Biochemist: What is the target?

Structural biologist: A DUF1499 domain-containing protein from Halomonadaceae. The binder, a nanobody, faces an acidic, loop-rich site with a tryptophan in it. Every structure, and every gain or loss we discuss, is a computational estimate rather than a measurement.

Biochemist: Here are the sequences, numbered sequentially along each chain, without an antibody scheme.

Target: MITNPLTSKRPQTLGVHQGKLASCPSVPNSVCSQAEDTAHYIEPLDPGWRTKKELMRRLKSALTACEEAEIITATDDYLHAECHSSLGFVDDLELLWSEEEGVCHVRSASRLGVTDLGKNRARVEKLRMLLEGWGFCE

Starting nanobody: QVQLQESGGGLVQPGGSLRLSCIASGRSLSNSALGWFRQVPGKERTFVSGIRWSNGRTYYVNSVKGRFTISRDRAKNTVYLQMNSLKPEDTAVYYCAARFYSEEPLYWGQGTQVTVSS

The predicted pose of the binder on its target:
């Protein structure tokens, strides 16, 4: 089977569908905070002491500072960034604020391949660490 | 809206301890964080510690880590700040505050004085 690492079309799964991010595929190339299985599950991003507005702004700022990320869509409640590798692979990072739950849901998924070697989980945990370092309104 | 009532302030010697309490009423806390700010005269209120109501996750400014512990009692709608190893620079009016995540302004209690002096 031939994969094309230099070309990745934006999947139809991107965006918000019925108030949720898309599920994760069955292969280990993604993490989803709305997943029910432990292999794909990752904890949603906690606002800490921040408002929704502050949290989304900080996440956008962190992604903008990242050389590999390009923000494609950003609204008050939703953000999509493409994360590019030097070999042309693309991961999609999506953030969705849940008013009902008071958290920011996250999906980080590779477009191609059957494994991401833990890259999507590491990306989300790096964002979580950056939020913890910036959680003080001093 | 929400009403916050602090207690537990007072005068204490350096190295001493105090426990602040804040009772919240009038509104569900399920999508909120409660916490403490402090204010020295002539300066703005500054964050001390906070706790997310739903899951108990805690936050501290670096200057109080290891000395202060925030906790909550969900049955009593009360947040506590245990202050140990108090220093003169901890002297301030301490305010209970509530953060509702979709709202910009904080809600405030009346404040309780903490004085650390020989």
């Amino acid at each position: 089977m031939i994969t094309n690492p230099l070309t990745s079309k934006r999947p139809q799964t991107l965006g918000v569908h019925q108030g949720k991010l898309a599920s994760c595929p069955s292969v280990p190339n993604s993490v989803c905070s709305q997943a029910e299985d432990t292999a794909h599950y990752i904890e949603p991003l906690d606002p800490g002491w921040r408002t929704k507005k502050e949290l989304m702004r900080r996440l956008k700022s962190a992604l903008t500072a990242c050389e590999e990320a390009e923000i494609i869509t950003a609204t008050d409640d939703y953000l999509h960034a493409e994360c590019h590798s030097s070999l042309g692979f693309v991961d999609d990072l999506e953030l969705l604020w849940s008013e009902e739950e008071g958290v920011c849901h996250v999906r980080s998924a590779s477009r191609l391949g059957v494994t991401d070697l833990g890259k999507n989980r590491a990306r989300v945990e790096k964002l979580r660490m950056l939020l913890e370092g910036w959680g003080f309104c001093e | 809206q929400v009403q916050l009532q602090e207690s537990g302030g007072g005068l204490v010697q350096p190295g001493g301890s105090l426990r602040l309490s804040c009772i919240a009423s009038g509104r569900s806390l399920s999508n909120s964080a409660l916490g403490w700010f402090r204010q020295v005269p002539g300066k703005e209120r500054t964050f001390v510690s906070g706790i997310r109501w739903s899951n108990g996750r805690t936050y501290y400014v670096n200057s109080v880590k290891g000395r202060f512990t925030i906790s909550r009692d969900r049955a009593k709608n009360t947040v506590y700040l245990q202050m140990n190893s108090l220093k003169p620079e901890d002297t301030a009016v301490y305010y209970c505050a509530a953060r509702f995540y979709s709202e910009e302004p904080l809600y405030w209690g009346q404040g309780t004085q903490v004085t650390v002096s020989s």

Where do they meet?

Structural biologist: Mainly along the target's E43 to K52 and W97 to V103. Binder side chains surround the target's W49, CDR2 faces its E43 and D46, and CDR3 reaches its T51 and E99.

Biochemist: The first mutant has L34F in CDR1, Y59H in CDR2 and P replacing leucine in CDR3, L106P. L34 grazes the target's W49, L106 rests on it, and Y59 hydrogen-bonds to its D46 and contacts its G48. Keep, cut, or indifferent?

Structural biologist: Keep; predicted binding improves. H59 moves to the target's G133 and W134, P106 stays on W49, and F34 only brushes both tryptophans. The binder's F47 leaves W49, but its A33, F37 and N62 gain the target's W134, F136 and E138, respectively. That added surface may help, though no single mutation can take the credit. All three carry forward.

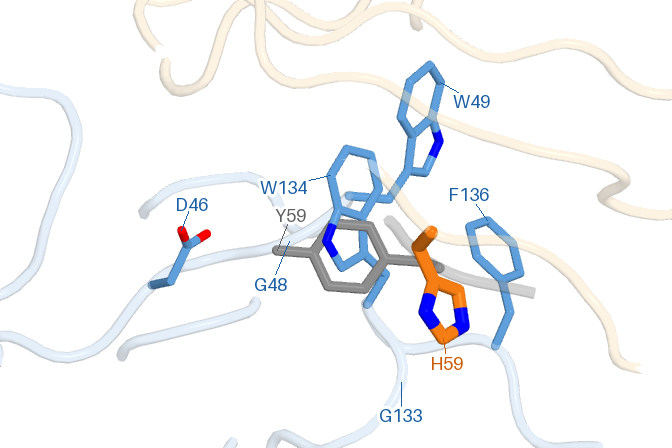
Y59H near the target's D46, G133 and W134, with the old side chain gray, the new orange and target residues blue. Each close-up shows one of several predicted models, with close polar atoms joined by dashes; some don't hold up in repeat predictions, and the text doesn't count them.

Biochemist: The binder's A33 touches the target's W49 and W134. R99, in CDR3, lies against the target's W49 and T51 and hydrogen-bonds to the W49 backbone. Could A33Y with R99Y weaken the interaction?

Structural biologist: Yes, it likely weakens it greatly, and no reliable pose emerges. Two added rings may overcrowd W49.

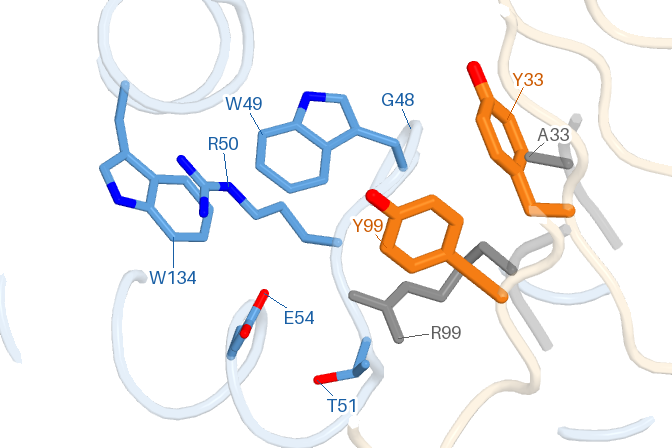
A33Y and R99Y beside the target's W49, T51 and W134.

Biochemist: G35, in CDR1, hardly reaches the target's W49. R52, in CDR2, forms a salt bridge with the target's D46 and hydrogen-bonds to its E101 and G102 backbone. Would G35A with R52H make a stronger or weaker binder?

Structural biologist: Stronger, by prediction, so both stay. A35 meets W49, while H52 hydrogen-bonds to D46 and settles against the target's P47 and G48. The binder's H59 also bonds to D46, its R99 pairs with the target's E54, and its N31 touches the target's E99, although the recent gains at A33, F37 and N62 disappear. The methyl may fill a gap, and histidine may offer a compact partner for the aspartate; their contributions aren't separable.

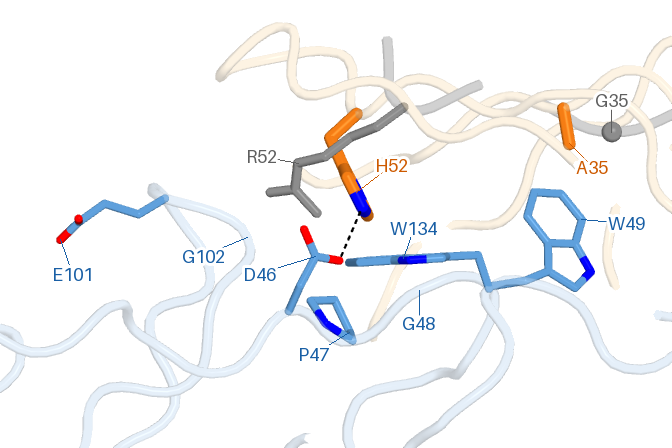
R52H and G35A with the target's D46, P47, G48 and W49.

Biochemist: So H52 now holds the target's D46, and R99 spans its W49, T51 and E54. Is H52I with R99W worth synthesizing for tighter binding?

Structural biologist: No, it is expected to bind far worse, and its placement is uncertain. Isoleucine cannot hydrogen-bond to D46, and tryptophan may be too bulky.

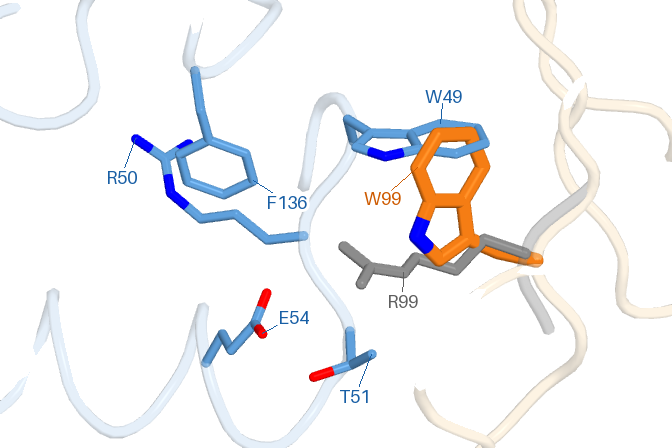
R99W laid onto the earlier pose, near the target's W49, T51 and E54.

Biochemist: R57, in CDR2, forms salt bridges with the target's E43 and D46, and S102, in CDR3, hydrogen-bonds to its E99. Imagine the best design so far with R57Y and S102W. How would affinity compare?

Structural biologist: Much lower predicted affinity, with no dependable pose. Swapping a positive charge and a small hydroxyl for large rings probably suits these acidic partners poorly.

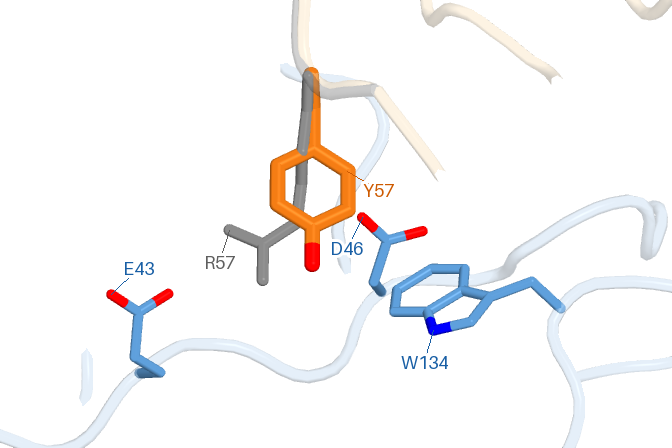
R57Y laid onto the earlier pose, near the target's E43 and D46.

Biochemist: E104, in CDR3, rests on the target's T51, close to the like charge of its E54. What's your call on E104Q: keep, cut, or indifferent?

Structural biologist: Cut; predicted binding worsens sharply, and the model cannot place the binder confidently. Removing a repulsion might seem helpful, so the contacts don't explain this.

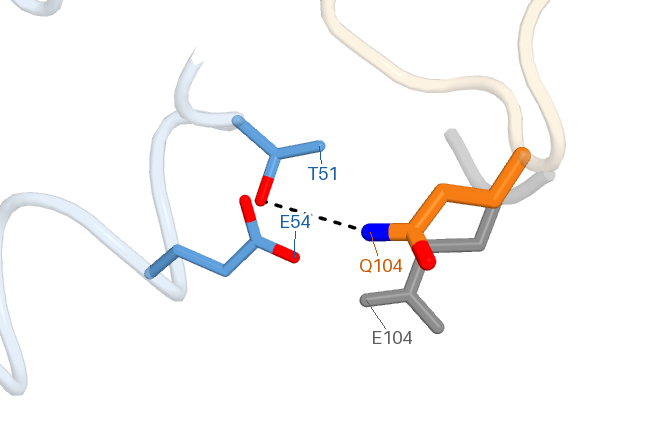
E104Q beside the target's T51 and E54.

Biochemist: Could R57L with E104T weaken the interaction? The arginine pairs with the target's E43 and D46, and the glutamate sits on its T51.

Structural biologist: Yes, a large loss is predicted, without a trustworthy pose. Leucine cannot form salt bridges, but replacing E104 could account for the result alone.

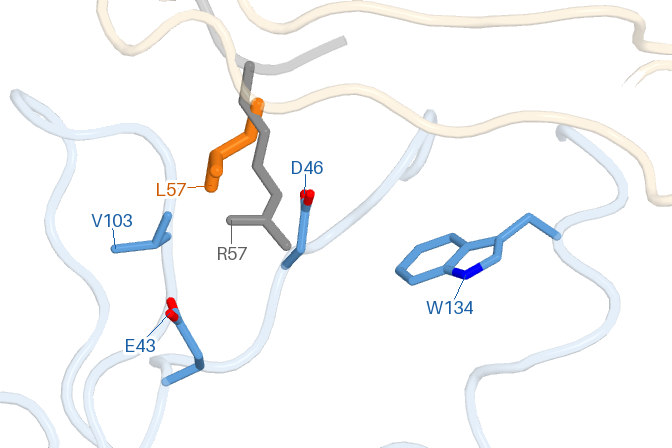
R57L near the target's E43, D46 and W134.

Biochemist: H59 hydrogen-bonds to the target's D46 and touches its W134. With H59Y restoring the original residue, is the binder stronger or weaker?

Structural biologist: Weaker, in the prediction. Tyrosine still bonds to D46 and lies against it and the target's G48, but loses W134. This isolates a preference for histidine, perhaps because its smaller ring can serve both D46 and W134.

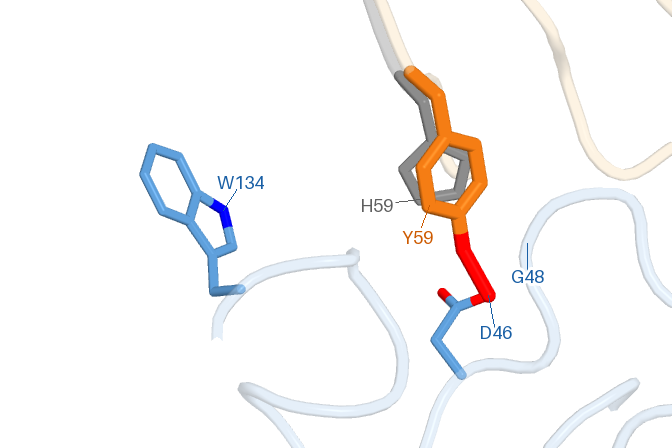
H59Y with the target's D46, G48 and W134.

Biochemist: H52 bonds to the target's D46. In CDR3, F100 skims the target's T51, while Y101 touches its W97 and G102 and shares a backbone hydrogen bond with its K52. Is a mutant with H52V, F100L and Y101F worth making?

Structural biologist: No, it is predicted to bind worse. F101 retains those contacts and adds the target's P47, and L100 stays peripheral. V52 trades D46 for the target's W134, and the binder's H59 and S102 lose their hydrogen bonds to the target's D46 and E99. New contacts elsewhere apparently don't compensate for those polar losses.

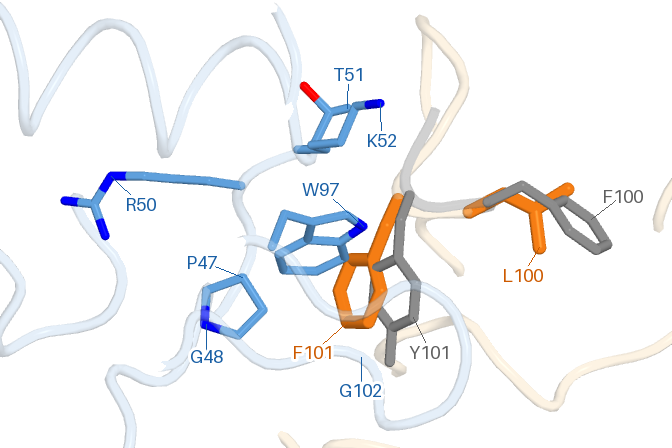
Y101F and F100L near the target's T51, K52 and W97.

Biochemist: Y101 leans on the target's W97 and G102, and E104 on its T51. Imagine only Y101L and E104L differ from the best design so far. How does affinity compare?

Structural biologist: Far lower, as computed, with no convincing pose. Leucine may miss the ring's packing, but the E104 replacement confounds that reading.

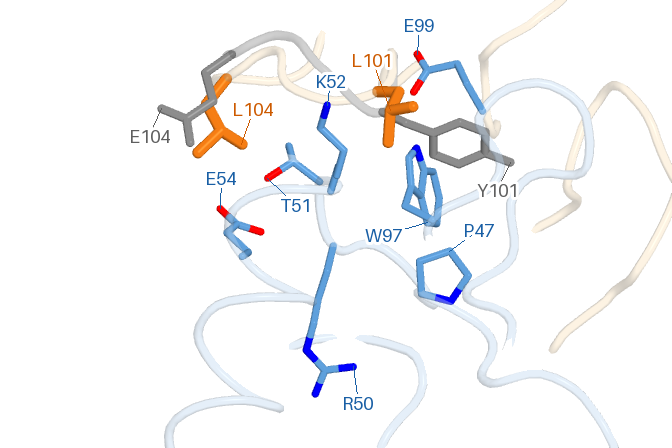
Y101L and E104L laid onto the earlier pose, near the target's T51, E54 and W97.

Biochemist: Give me a call on H52Y with R99M. The histidine contacts the target's D46, P47 and G48; the arginine, its W49, T51 and E54.

Structural biologist: Cut; modelled binding falls steeply, and the pose is unresolved. Tyrosine may be too long beside D46, though methionine could also be responsible.

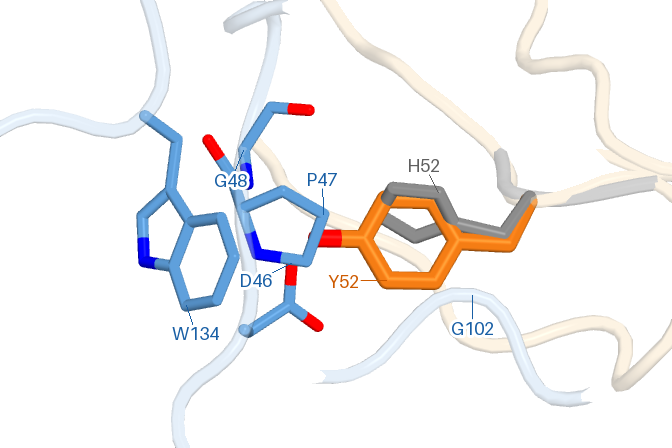
H52Y laid onto the earlier pose, near the target's D46, P47 and G48.

Biochemist: E103, in CDR3, makes only glancing contact with the target's T51. Could E103T weaken the interaction?

Structural biologist: Yes, it likely weakens it severely, leaving no reliable pose. So little contact can't explain that; an effect on loop shape or charge is one guess.

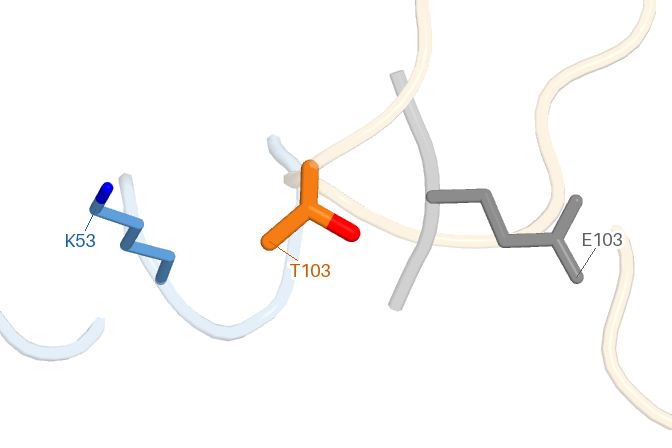
E103T laid onto the earlier pose, near the target's K53.

Biochemist: A35 sits against the target's W49, and F100 just brushes its T51. Stronger or weaker with A35I and F100H?

Structural biologist: Much weaker, by prediction, and not confidently docked. A space that accepts a methyl may not fit branched isoleucine, although F100H isn't excluded.

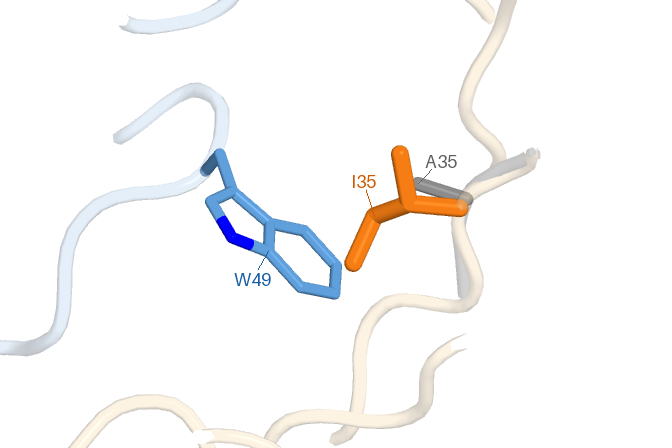
A35I laid onto the earlier pose, beside the target's W49.

Biochemist: The binder's S54, in CDR2, grazes the target's E100, and E104 rests on its T51. Is S54N with E104Q worth synthesizing?

Structural biologist: No, expect far worse binding, with no settled pose. E104Q does that alone, so we learn only that S54N doesn't rescue it.

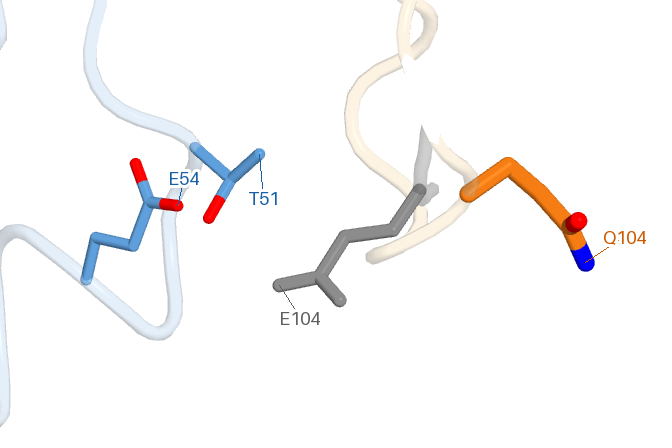
E104Q near the target's T51 and E54.

Biochemist: N31, in CDR1, touches the target's E99, and the binder's R99 contacts the target's W49, T51 and E54. How would affinity compare after N31K and R99Y?

Structural biologist: It is predicted to be much lower, and the arrangement is uncertain. Lysine seems suited to an acidic neighbor, but every mutant with a ring at binder position 99 has fared badly, suggesting crowding without isolating it.

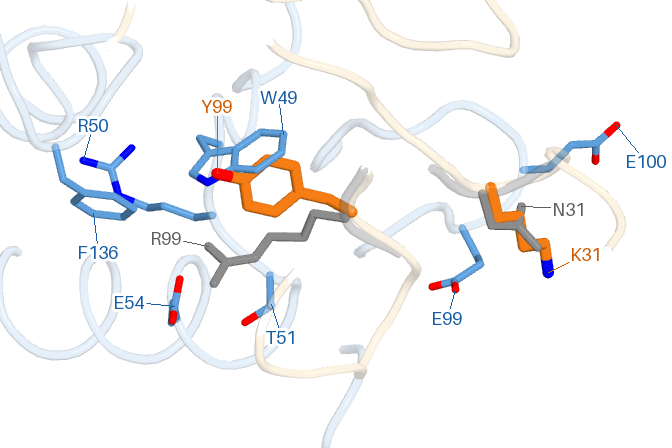
R99Y and N31K laid onto the earlier pose, near the target's W49, E54 and E99.

Biochemist: H59 contacts the target's D46 and W134, and E104 its T51. H59S with E104Y: keep, cut, or indifferent?

Structural biologist: Cut; computed binding drops heavily, with no credible pose. Serine may be too short for those partners, and E104 is again replaced.

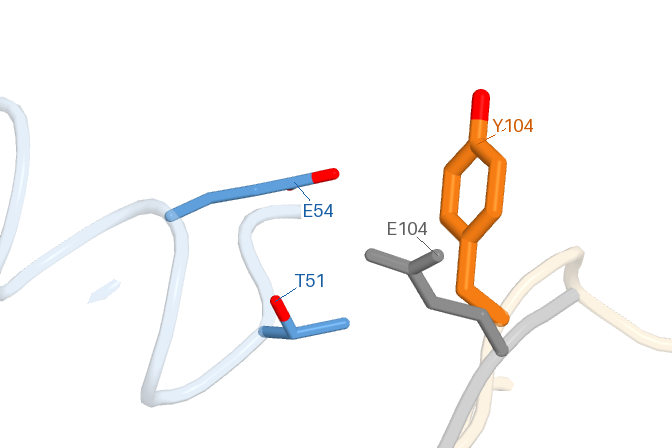
E104Y laid onto the earlier pose, near the target's T51 and E54.

Biochemist: R99 lies on the target's W49 and T51, bonds to the W49 backbone and forms a salt bridge with its E54. Could R99L weaken the interaction?

Structural biologist: Unlikely; it should strengthen it in the model, and it carries forward. Leucine packs against the target's W49, R50 and T51. The binder's Y101 gains the target's E99, while R57 loses its D46 salt bridge. A compact hydrophobic fit seems to outweigh arginine's polar bonds. The earlier methionine and aromatic replacements all came with other mutations, so they never showed that arginine was needed.

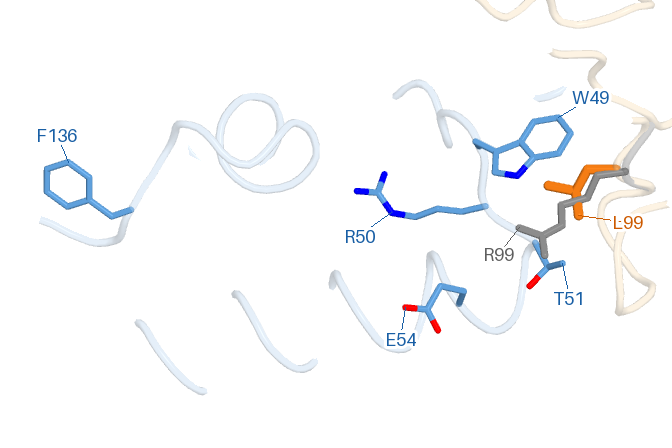
R99L with the target's W49, R50, T51 and E54.

Biochemist: Y101 contacts the target's K52, W97, E99 and G102, S102 hydrogen-bonds to its E99, and P106 rests on its W49. Stronger or weaker with Y101F, S102A and P106S?

Structural biologist: Far weaker, as predicted, with no secure pose. Two hydroxyls and proline's rigid ring go together, so lost hydrogen bonding or a looser CDR3 could each contribute.

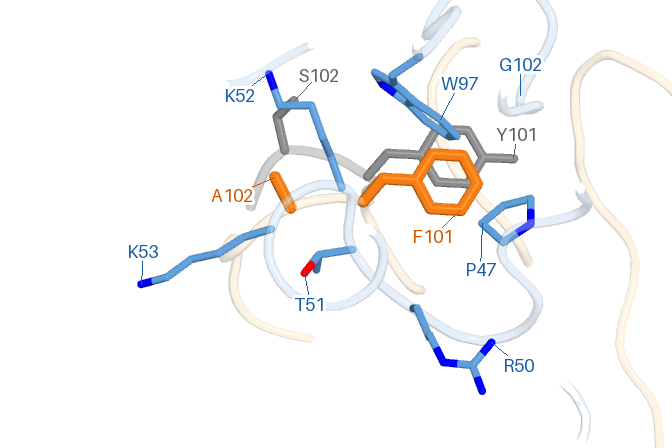
Y101F and S102A laid onto the earlier pose, near the target's K52, W97 and G102.

Biochemist: Which design comes out best overall?

Structural biologist: The one combining L34F, G35A, R52H, Y59H, R99L and L106P. It has a confidently modelled interface and is predicted to bind far better than the start.

Its sequence: QVQLQESGGGLVQPGGSLRLSCIASGRSLSNSAFAWFRQVPGKERTFVSGIHWSNGRTHYVNSVKGRFTISRDRAKNTVYLQMNSLKPEDTAVYYCAALFYSEEPPYWGQGTQVTVSS

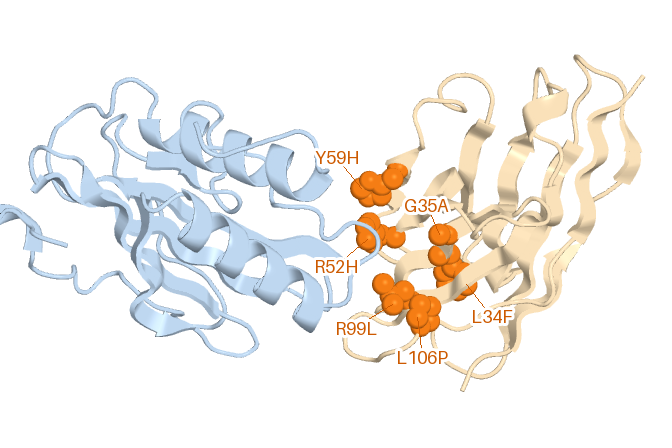
The final complex, with the target pale blue, the binder pale orange and changed side chains as orange spheres.

Biochemist: What does this target want from a binder?

Structural biologist: The predictions favor a snug hydrophobic pocket for the target's W49, built from the binder's A33, A35, F37, A97, L99 and P106. They favor polar partners for the target's acids: H52 for D46, R57 for E43 and S102 for E99. The binder's S54 and N55 bond to the target's E100 and E101 backbone, while Y101 lays its ring on the target's W97 and pairs backbones with its K52. Histidine is preferred over tyrosine at binder position 59.

Keep the binder's E103 and E104, the latter finally hydrogen-bonding to the target's T51; replacing either alone is strongly disfavored, for unclear reasons. Avoid bulky additions around W49 and stripping polar groups from the acids' partners, remembering that those two warnings rest on combined mutations.